Researcher: The target is a sporulation protein from Jeotgalibacillus, or possibly one domain of it: MIKKLTNMLSPGKGKVDLVLDQDVLIPGALITGTFYLQGPKKRKKVSRLECDLMAFDPKHLNEKPVEIATTIYMSKEIDRDFFREIPFSYTIPEHLKDKSDQCRYRFRTKLIFEDQVQYIDHDELKAE

The starting binder is a nanobody: EVQLVESGGRLVRTGGSLRLSCAASGSVSSLANIGWFRQAPGKEREVVALIIPRKDSIWHADFVKGRFTISRDNAKNTVYLQMNSLKPEDTAVYYCAARLLGSGQYYWGQGTQVTVSS

Predicted complex (target, then binder):
């Protein structure tokens, strides 16, 4: 299985973009931002937007979800004229203070269509 | 709060070109976004192009793709909209708009009229 081929698909600058107001990971703190959504050239029905807090372990070179930050369900056809700003708000789990210097954290945002096509964006959080 | 001053709107012929300017009262790099919206008579205001400084990303509405280009000059705290291959349907009041980080509110300029004649 070749990860290099997967990385050639629309990484990080597609039809969904999370812009954080704060980019420092502070356990227990409220983090805010905005999702920017734009539609594809061909009309497609969007299923949902998912945003997960991810932890990357550089020692084992793996990444695992910590928790779901938000899920926004929608059942709407969107096309190239579609543009939306959706507010984001999430409280960083306090239990991360025990592990915050062992891992790198980021948000993984997915815009998921009914045909299972996904647009993916990544937003790294800086250590305190 | 940010103050935005647009300039450059005028009458041009179909197929012509025009550049709009928007001077911001503060650093463009510290905004959540800044860009251009337009409103034609009897229509709703619509986004034309946007810069998202923190992501160093630019978005253009599909209806202007290939014809309009947004850009910025951080030293002058100015954002530009280069408009090429203008069509009569591009006739509108063009507004510069921006949001501050942490704000859900857009701040708007007063608008500049662009009129495209045949």
């Amino acid at each position: 299985m070749i990860k290099k081929l997967t990385n050639m698909l629309s990484p990080g600058k597609g039809k969904v973009d999370l812009v954080l107001d704060q980019d420092v990971l502070i356990p227990g703190a409220l983090i805010t931002g905005t999702f920017y959504l734009q539609g594809p050239k061909k009309r497609k029905k969007v299923s949902r937007l998912e945003c997960d807090l991810m932890a990357f372990d550089p020692k084992h070179l793996n990444e695992k979800p910590v928790e779901i930050a938000t899920t926004i369900y929608m059942s709407k056809e969107i096309d190239r004229d579609f543009f939306r700003e959706i507010p984001f708000s999430y409280t960083i789990p306090e239990h991360l203070k025990d592990k915050s210097d062992q891992c790198r954290y980021r948000f993984r945002t997915k815009l998921i269509f009914e045909d299972q096509v996904q647009y993916i964006d990544h937003d790294e959080l800086k250590a305190e | 709060e940010v103050q935005l001053v647009e300039s450059g709107g005028r009458l041009v012929r179909t197929g012509g070109s025009l550049r709009l300017s928007c001077a911001a009262s503060g650093s463009v790099s510290s905004l959540a976004n800044i860009g251009w919206f337009r409103q034609a008579p009897g229509k709703e205001r619509e986004v034309v192009a946007l810069i998202i400084p923190r992501k160093d990303s630019i978005w253009h509405a599909d209806f202007v793709k290939g014809r309009f280009t947004i850009s910025r000059d951080n030293a002058k705290n100015t954002v530009y909209l280069q408009m090429n291959s203008l069509k009569p349907e591009d006739t509108a009041v063009y507004y510069c708009a921006a949001r501050l980080l942490g704000s859900g509110q857009y701040y708007w300029g007063q608008g500049t009229q662009v009129t495209v004649s045949s």

How does it sit on the target?

Modeller: All the structures and effects here are computed predictions, scored at the interface, rather than measurements. Numbering is sequential along each chain.

The binder lies mostly across the target's strands. In CDR2, its Ile52 rests on target Val19 and Tyr36, its Arg54 hydrogen-bonds to the backbone of target Leu20 and Asp21, and its Lys55 pairs with target Asp17, Asp121 and Asp123. Binder Val47, Leu50 and Trp59 gather around target Phe83, while Arg99 and Tyr106 of CDR3 engage target Glu85.

Researcher: What does Arg54Gly do to this binder?

Modeller: It is predicted to be deleterious, so the start remains the incumbent. Glycine has no side chain to reach the backbone of target Leu20 and Asp21, and the variant cannot be placed reliably.

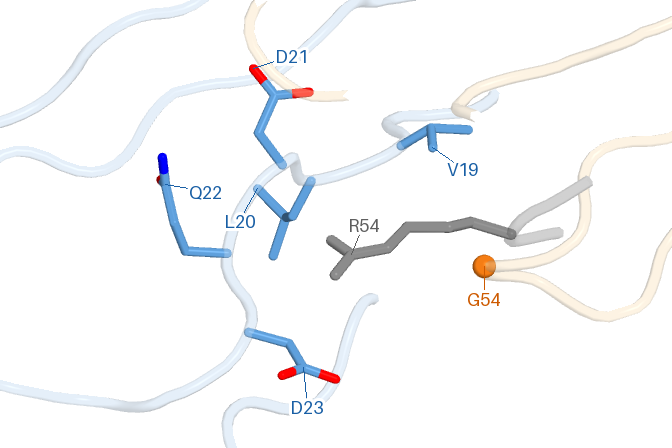
Arg54Gly beside target Leu20, Asp21 and Asp23, with the old side chain in gray, the new residue in orange and the target in blue. Throughout, dashed lines are the polar contacts of just the one model drawn; a bond that most other predictions lack is treated as absent in the text.

Researcher: And Ala32Gln, in CDR1?

Modeller: That variant is superior by the score and becomes the incumbent. Alanine only grazes target Tyr36, whereas glutamine lies against Val19 and Tyr36 and hydrogen-bonds to Asp21, Thr34 and Tyr36. It probably fills unused space while bringing an amide to polar partners.

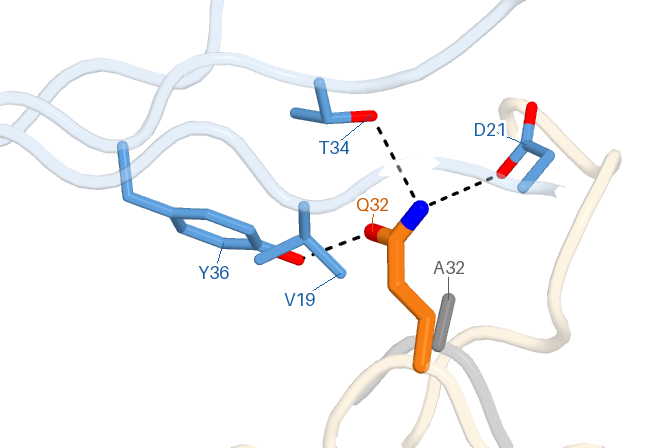
Ala32Gln among target Val19, Asp21, Thr34 and Tyr36.

Researcher: With Gln32 carried forward, how does Arg54Tyr fare?

Modeller: It is far inferior by the score. Arginine bonds to the backbone of target Leu20, but tyrosine yields no dependable pose. A stiff, neutral ring may be a poor replacement for a flexible hydrogen-bond donor.

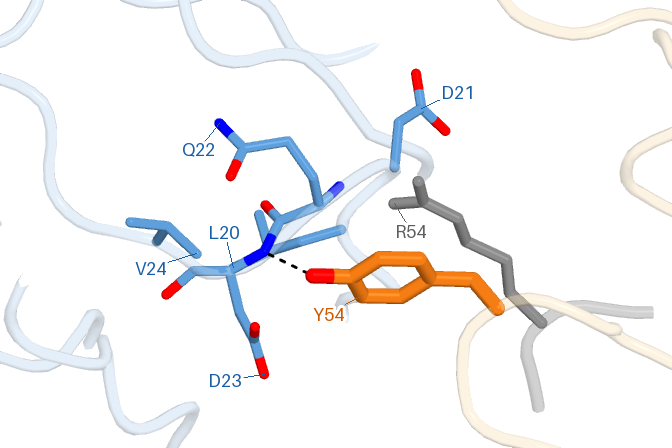
Arg54Tyr alongside target Leu20 through Val24.

Researcher: What about Gln32Met?

Modeller: The prediction is strongly deleterious, with the binding geometry unresolved. Methionine has similar reach but lacks the amide that bonds to target Asp21, Thr34 and Tyr36, suggesting that filling space is not enough.

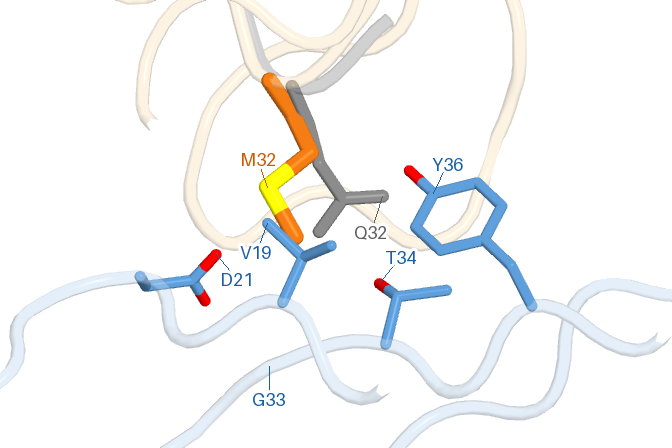
Gln32Met near target Val19, Asp21, Thr34 and Tyr36.

Researcher: And Gln32Asn?

Modeller: Also far inferior, and without a trustworthy pose. Asparagine keeps the amide but is a carbon shorter, so it may fall short of glutamine's partners.

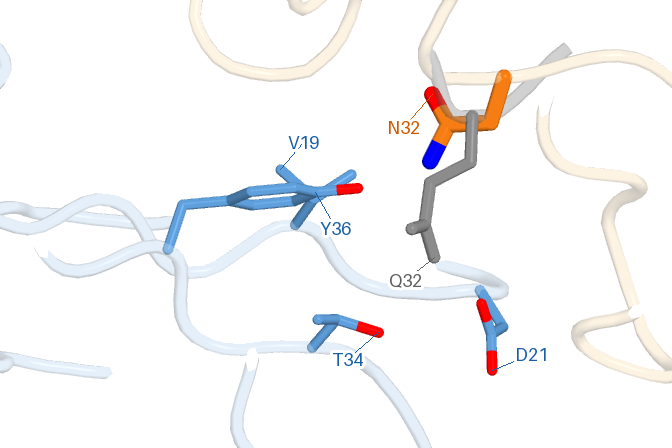
Gln32Asn overlaid on the earlier pose, with target Val19, Asp21, Thr34 and Tyr36.

Researcher: What follows from Ile58Thr, in CDR2?

Modeller: It is predicted to be beneficial, and Thr58 joins Gln32 in the incumbent. Neither isoleucine nor the smaller, polar threonine touches the target steadily, so direct contacts do not explain the gain. Elsewhere, binder Arg54 gains a salt bridge to target Asp23 and binder Arg99 a hydrogen bond to target Tyr36, while Gln32 loses its bond to target Thr34. The loop may settle differently.

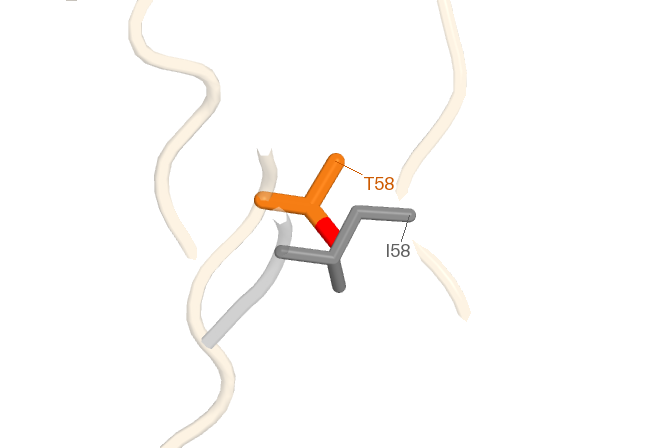
Ile58Thr, with no target residue near enough to draw.

Researcher: How about Gly102Arg, in CDR3?

Modeller: It is inferior by the score. Arginine keeps glycine's backbone hydrogen bond to target Asp21 and also leans on that residue, but the binder shifts. Its Gln32 and Arg99 gain contacts with target Thr34, while its Lys55 loses target Asp121 and its Arg99 loses the bond to target Tyr36. Accommodating the side chain seems to cost more than it returns.

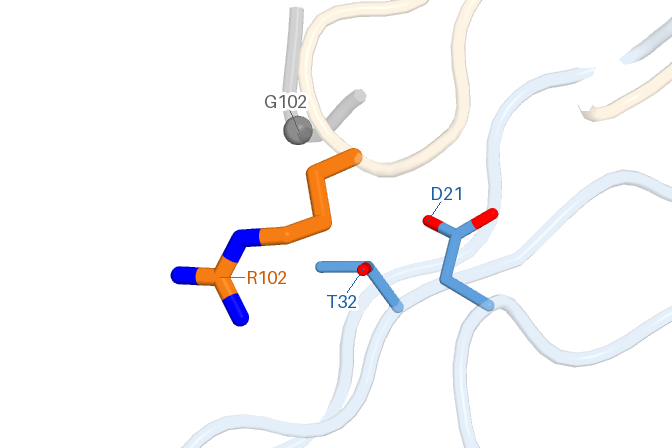
Gly102Arg next to target Asp21 and Thr32.

Researcher: What is the effect of Gln32Lys?

Modeller: The substitution is predicted to be deleterious. Lysine forms a salt bridge with target Asp21 and engages Thr34, but gives up glutamine's contacts with Tyr36. Binder Lys55 also loses its bridge to target Asp17, and binder Arg99 its bonds to target Thr34 and Tyr36. Matching charge apparently does not compensate.

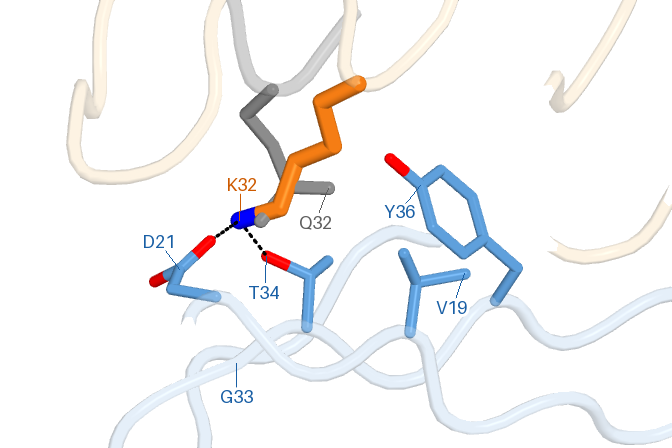
Gln32Lys with target Val19, Asp21, Thr34 and Tyr36.

Researcher: And Leu50Phe together with Arg54Phe, both in CDR2?

Modeller: That variant scores as far inferior and has no reliable placement. A ring may crowd target Phe83 where leucine fits, and phenylalanine cannot reproduce arginine's polar bonds to target Leu20 and Asp23. Their separate costs are unknown.

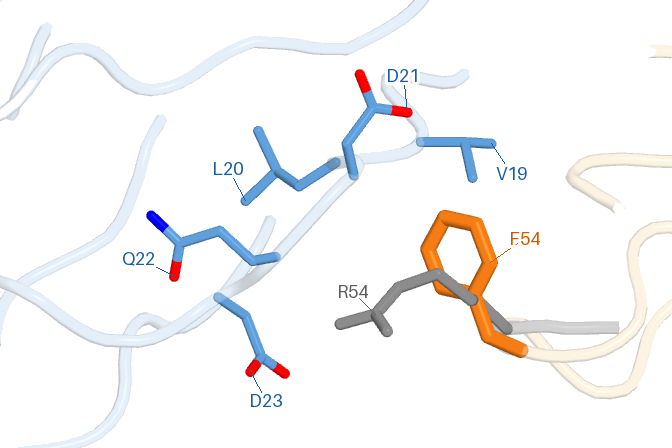
Arg54Phe overlaid on the earlier pose, beside target Val19 through Asp23.

Researcher: What about Gly102His with Tyr106Glu, in CDR3?

Modeller: The pair is predicted to be strongly deleterious, and its pose is uncertain. Tyrosine lies against target Glu85 and hydrogen-bonds to it, whereas glutamate could repel it. Histidine adds bulk near target Asp21, so either substitution could be responsible.

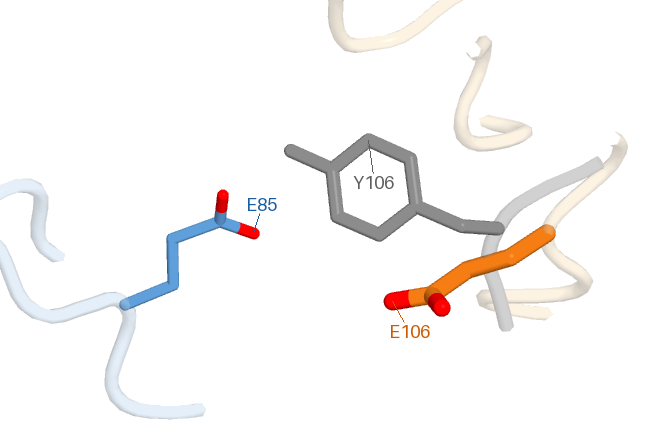
Tyr106Glu overlaid on the earlier pose, near target Glu85.

Researcher: And Trp59Gln in CDR2 with Gly102Tyr?

Modeller: Far inferior by the score, with no convincing pose. Tryptophan covers target Gln38 and Phe83 and hydrogen-bonds to Gln38. Glutamine offers less nonpolar surface, and tyrosine may crowd target Asp21, but the effects cannot be separated.

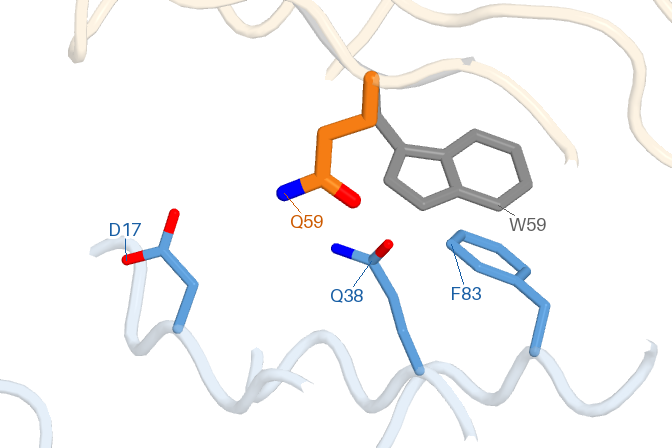
Trp59Gln overlaid on the earlier pose, with target Asp17, Gln38 and Phe83.

Researcher: How does Gly102Gln do alone?

Modeller: It is predicted to be deleterious. Glutamine touches target Asp21, but glycine's backbone hydrogen bond is gone. The binder moves, bringing its Arg54 against target Gln22 while its framework Asp62 stops packing against target Arg80. As with arginine, a large side chain here seems to displace the binder.

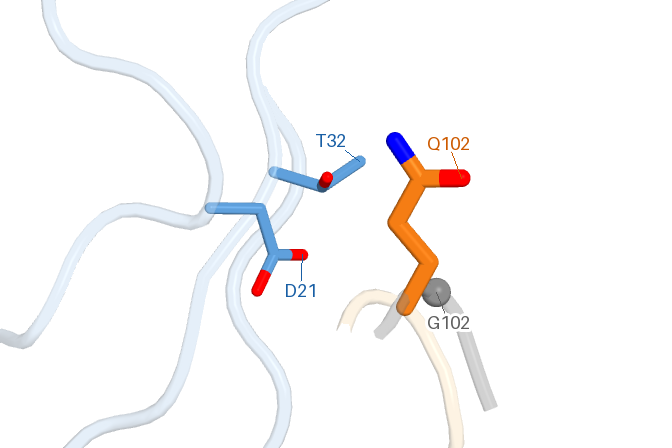
Gly102Gln beside target Asp21 and Thr32.

Researcher: What does Ile52Leu do in CDR2?

Modeller: It is far inferior to the incumbent. Isoleucine sits on target Val19 and Tyr36, while the leucine variant cannot be positioned with confidence. They differ only in branching, so this patch probably demands a particular shape.

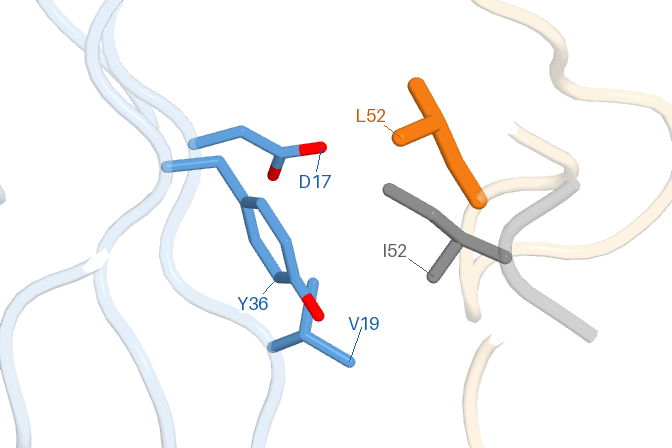
Ile52Leu overlaid on the earlier pose, with target Asp17, Val19 and Tyr36.

Researcher: And Leu101Tyr, in CDR3?

Modeller: A strongly deleterious effect is predicted. Both residues rest on target Asp21, but the pose changes, perhaps to make room for the ring. Binder Gln32 regains its bond to target Thr34 yet stops packing against Tyr36. Binder Arg54 loses its bridge to target Asp23, and binder Lys55 leaves target Val19.

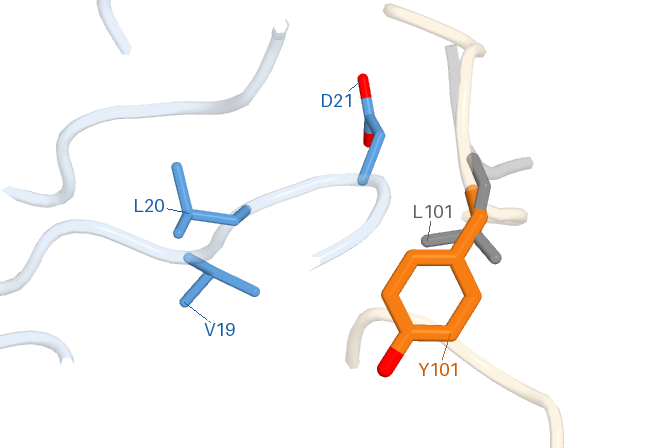
Leu101Tyr near target Val19, Leu20 and Asp21.

Researcher: How does Arg54Lys compare?

Modeller: It is far inferior by the score. Lysine keeps the bond to the backbone of target Leu20 and touches Val19, but misses the Asp23 salt bridge. Binder Gln32 gains a bond to target Thr34, and binder Arg99 loses its bond to target Tyr36. Arginine's longer reach and forked tip appear to matter beyond charge.

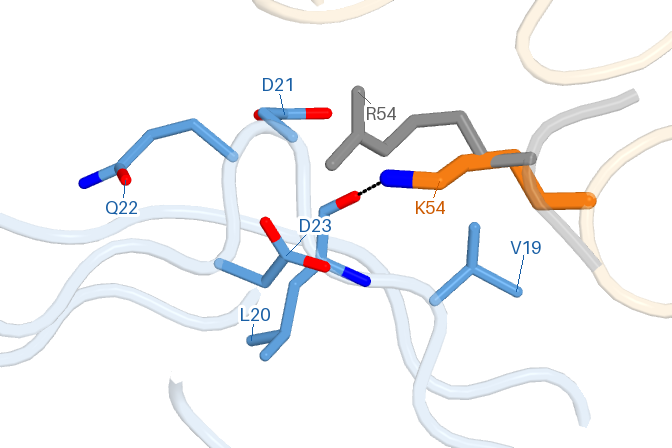
Arg54Lys alongside target Val19 through Asp23.

Researcher: What about Gln32Glu?

Modeller: It is predicted to be strongly deleterious. Glutamate still lies on target Val19 and Tyr36 and bonds to Thr34 and Tyr36, but it puts a negative charge beside Asp21, where glutamine makes a hydrogen bond. Repulsion plausibly drives the accompanying shift, in which binder Ile52, Lys55 and Arg99 lose contacts with target Val19, Asp17 and Tyr36, respectively.

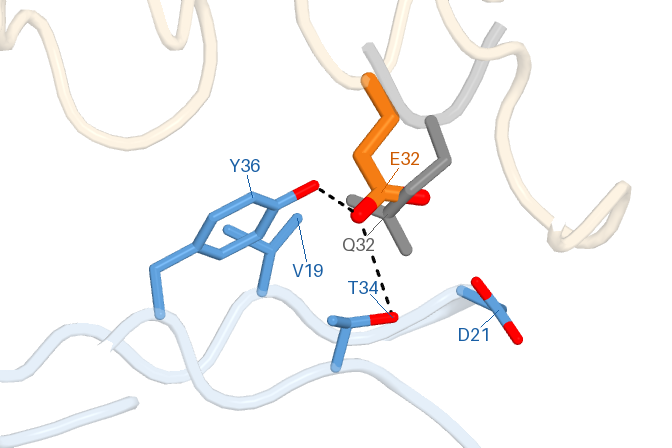
Gln32Glu among target Val19, Asp21, Thr34 and Tyr36.

Researcher: And Gln32Met combined with Arg54Thr?

Modeller: The combination is far inferior and finds no settled pose. It removes the amide that bonds to target Asp21 and Tyr36, along with the arginine that reaches target Leu20 and Asp23. Methionine alone is strongly deleterious in an earlier incumbent, so threonine's share is unclear.

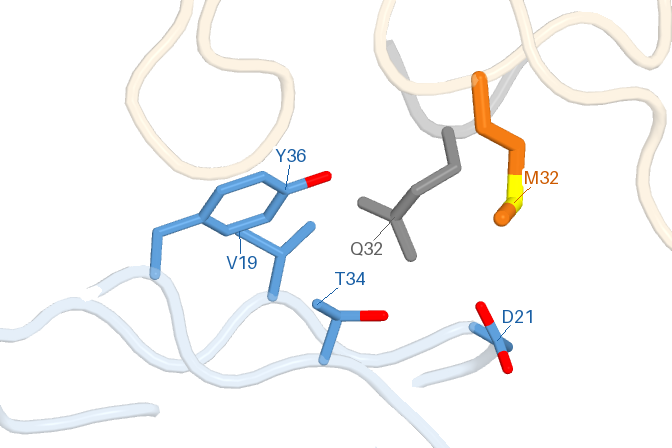
Gln32Met overlaid on the earlier pose, near target Val19, Asp21, Thr34 and Tyr36.

Researcher: What about Trp59Val with Gly104Phe, spanning CDR2 and CDR3?

Modeller: The pair is predicted to be beneficial and enters the incumbent. Valine keeps contact with target Phe83 but relinquishes Gln38, which now bonds to the backbone of binder His60. Where glycine has no stable contact, phenylalanine spreads over target Thr34, Glu85, Ile86 and Pro87.

The pose adjusts: binder Asn33 bonds to target Glu85, binder Arg54 presses against target Asp23, and binder Lys55 loses target Asp121. The ring's added packing is a plausible explanation, but neither substitution appears alone, so neither can take the credit.

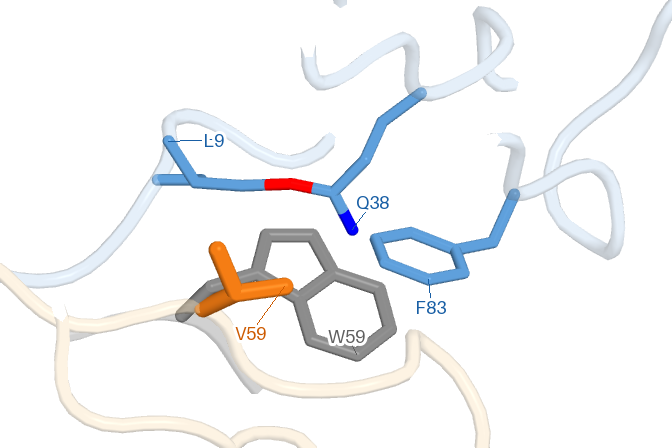
Trp59Val with the old binder overlaid on the new pose, beside target Leu9, Gln38 and Phe83.

Researcher: Which design is best overall?

Modeller: The one carrying Ala32Gln, Ile58Thr, Trp59Val and Gly104Phe, which is far superior to the start by the score and has a confidently predicted interface: EVQLVESGGRLVRTGGSLRLSCAASGSVSSLQNIGWFRQAPGKEREVVALIIPRKDSTVHADFVKGRFTISRDNAKNTVYLQMNSLKPEDTAVYYCAARLLGSFQYYWGQGTQVTVSS

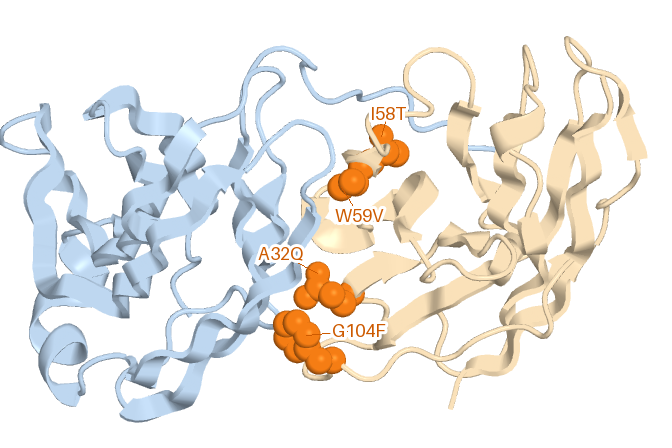
The final complex, with the target pale blue, the binder pale orange and side chains that differ from the start as orange spheres.

Researcher: So what does this target want from a binder?

Modeller: The predictions favor close packing on target Val19 and Tyr36, supplied by binder Ile52 and by Gln32, whose neutral amide also reaches target Asp21. They favor positive side chains facing the target's acids: Arg54 for Asp23, Lys55 for Asp17 and Asp123, and Arg99 for Glu85, though only position 54 is probed by substitution. Binder Val47 and Val59 provide nonpolar cover for target Phe83, and binder Tyr106 flanks target Glu85. Within the binder, Val59 and aromatic Phe104 are favored as a pair, and Thr58 seems to help indirectly.

The predictions disfavor added bulk at binder positions 101 and 102, and negative charge beside target Asp21. They also warn against assuming that similar side chains are interchangeable, since Gln32Asn, Ile52Leu and Arg54Lys are all predicted to be strongly deleterious.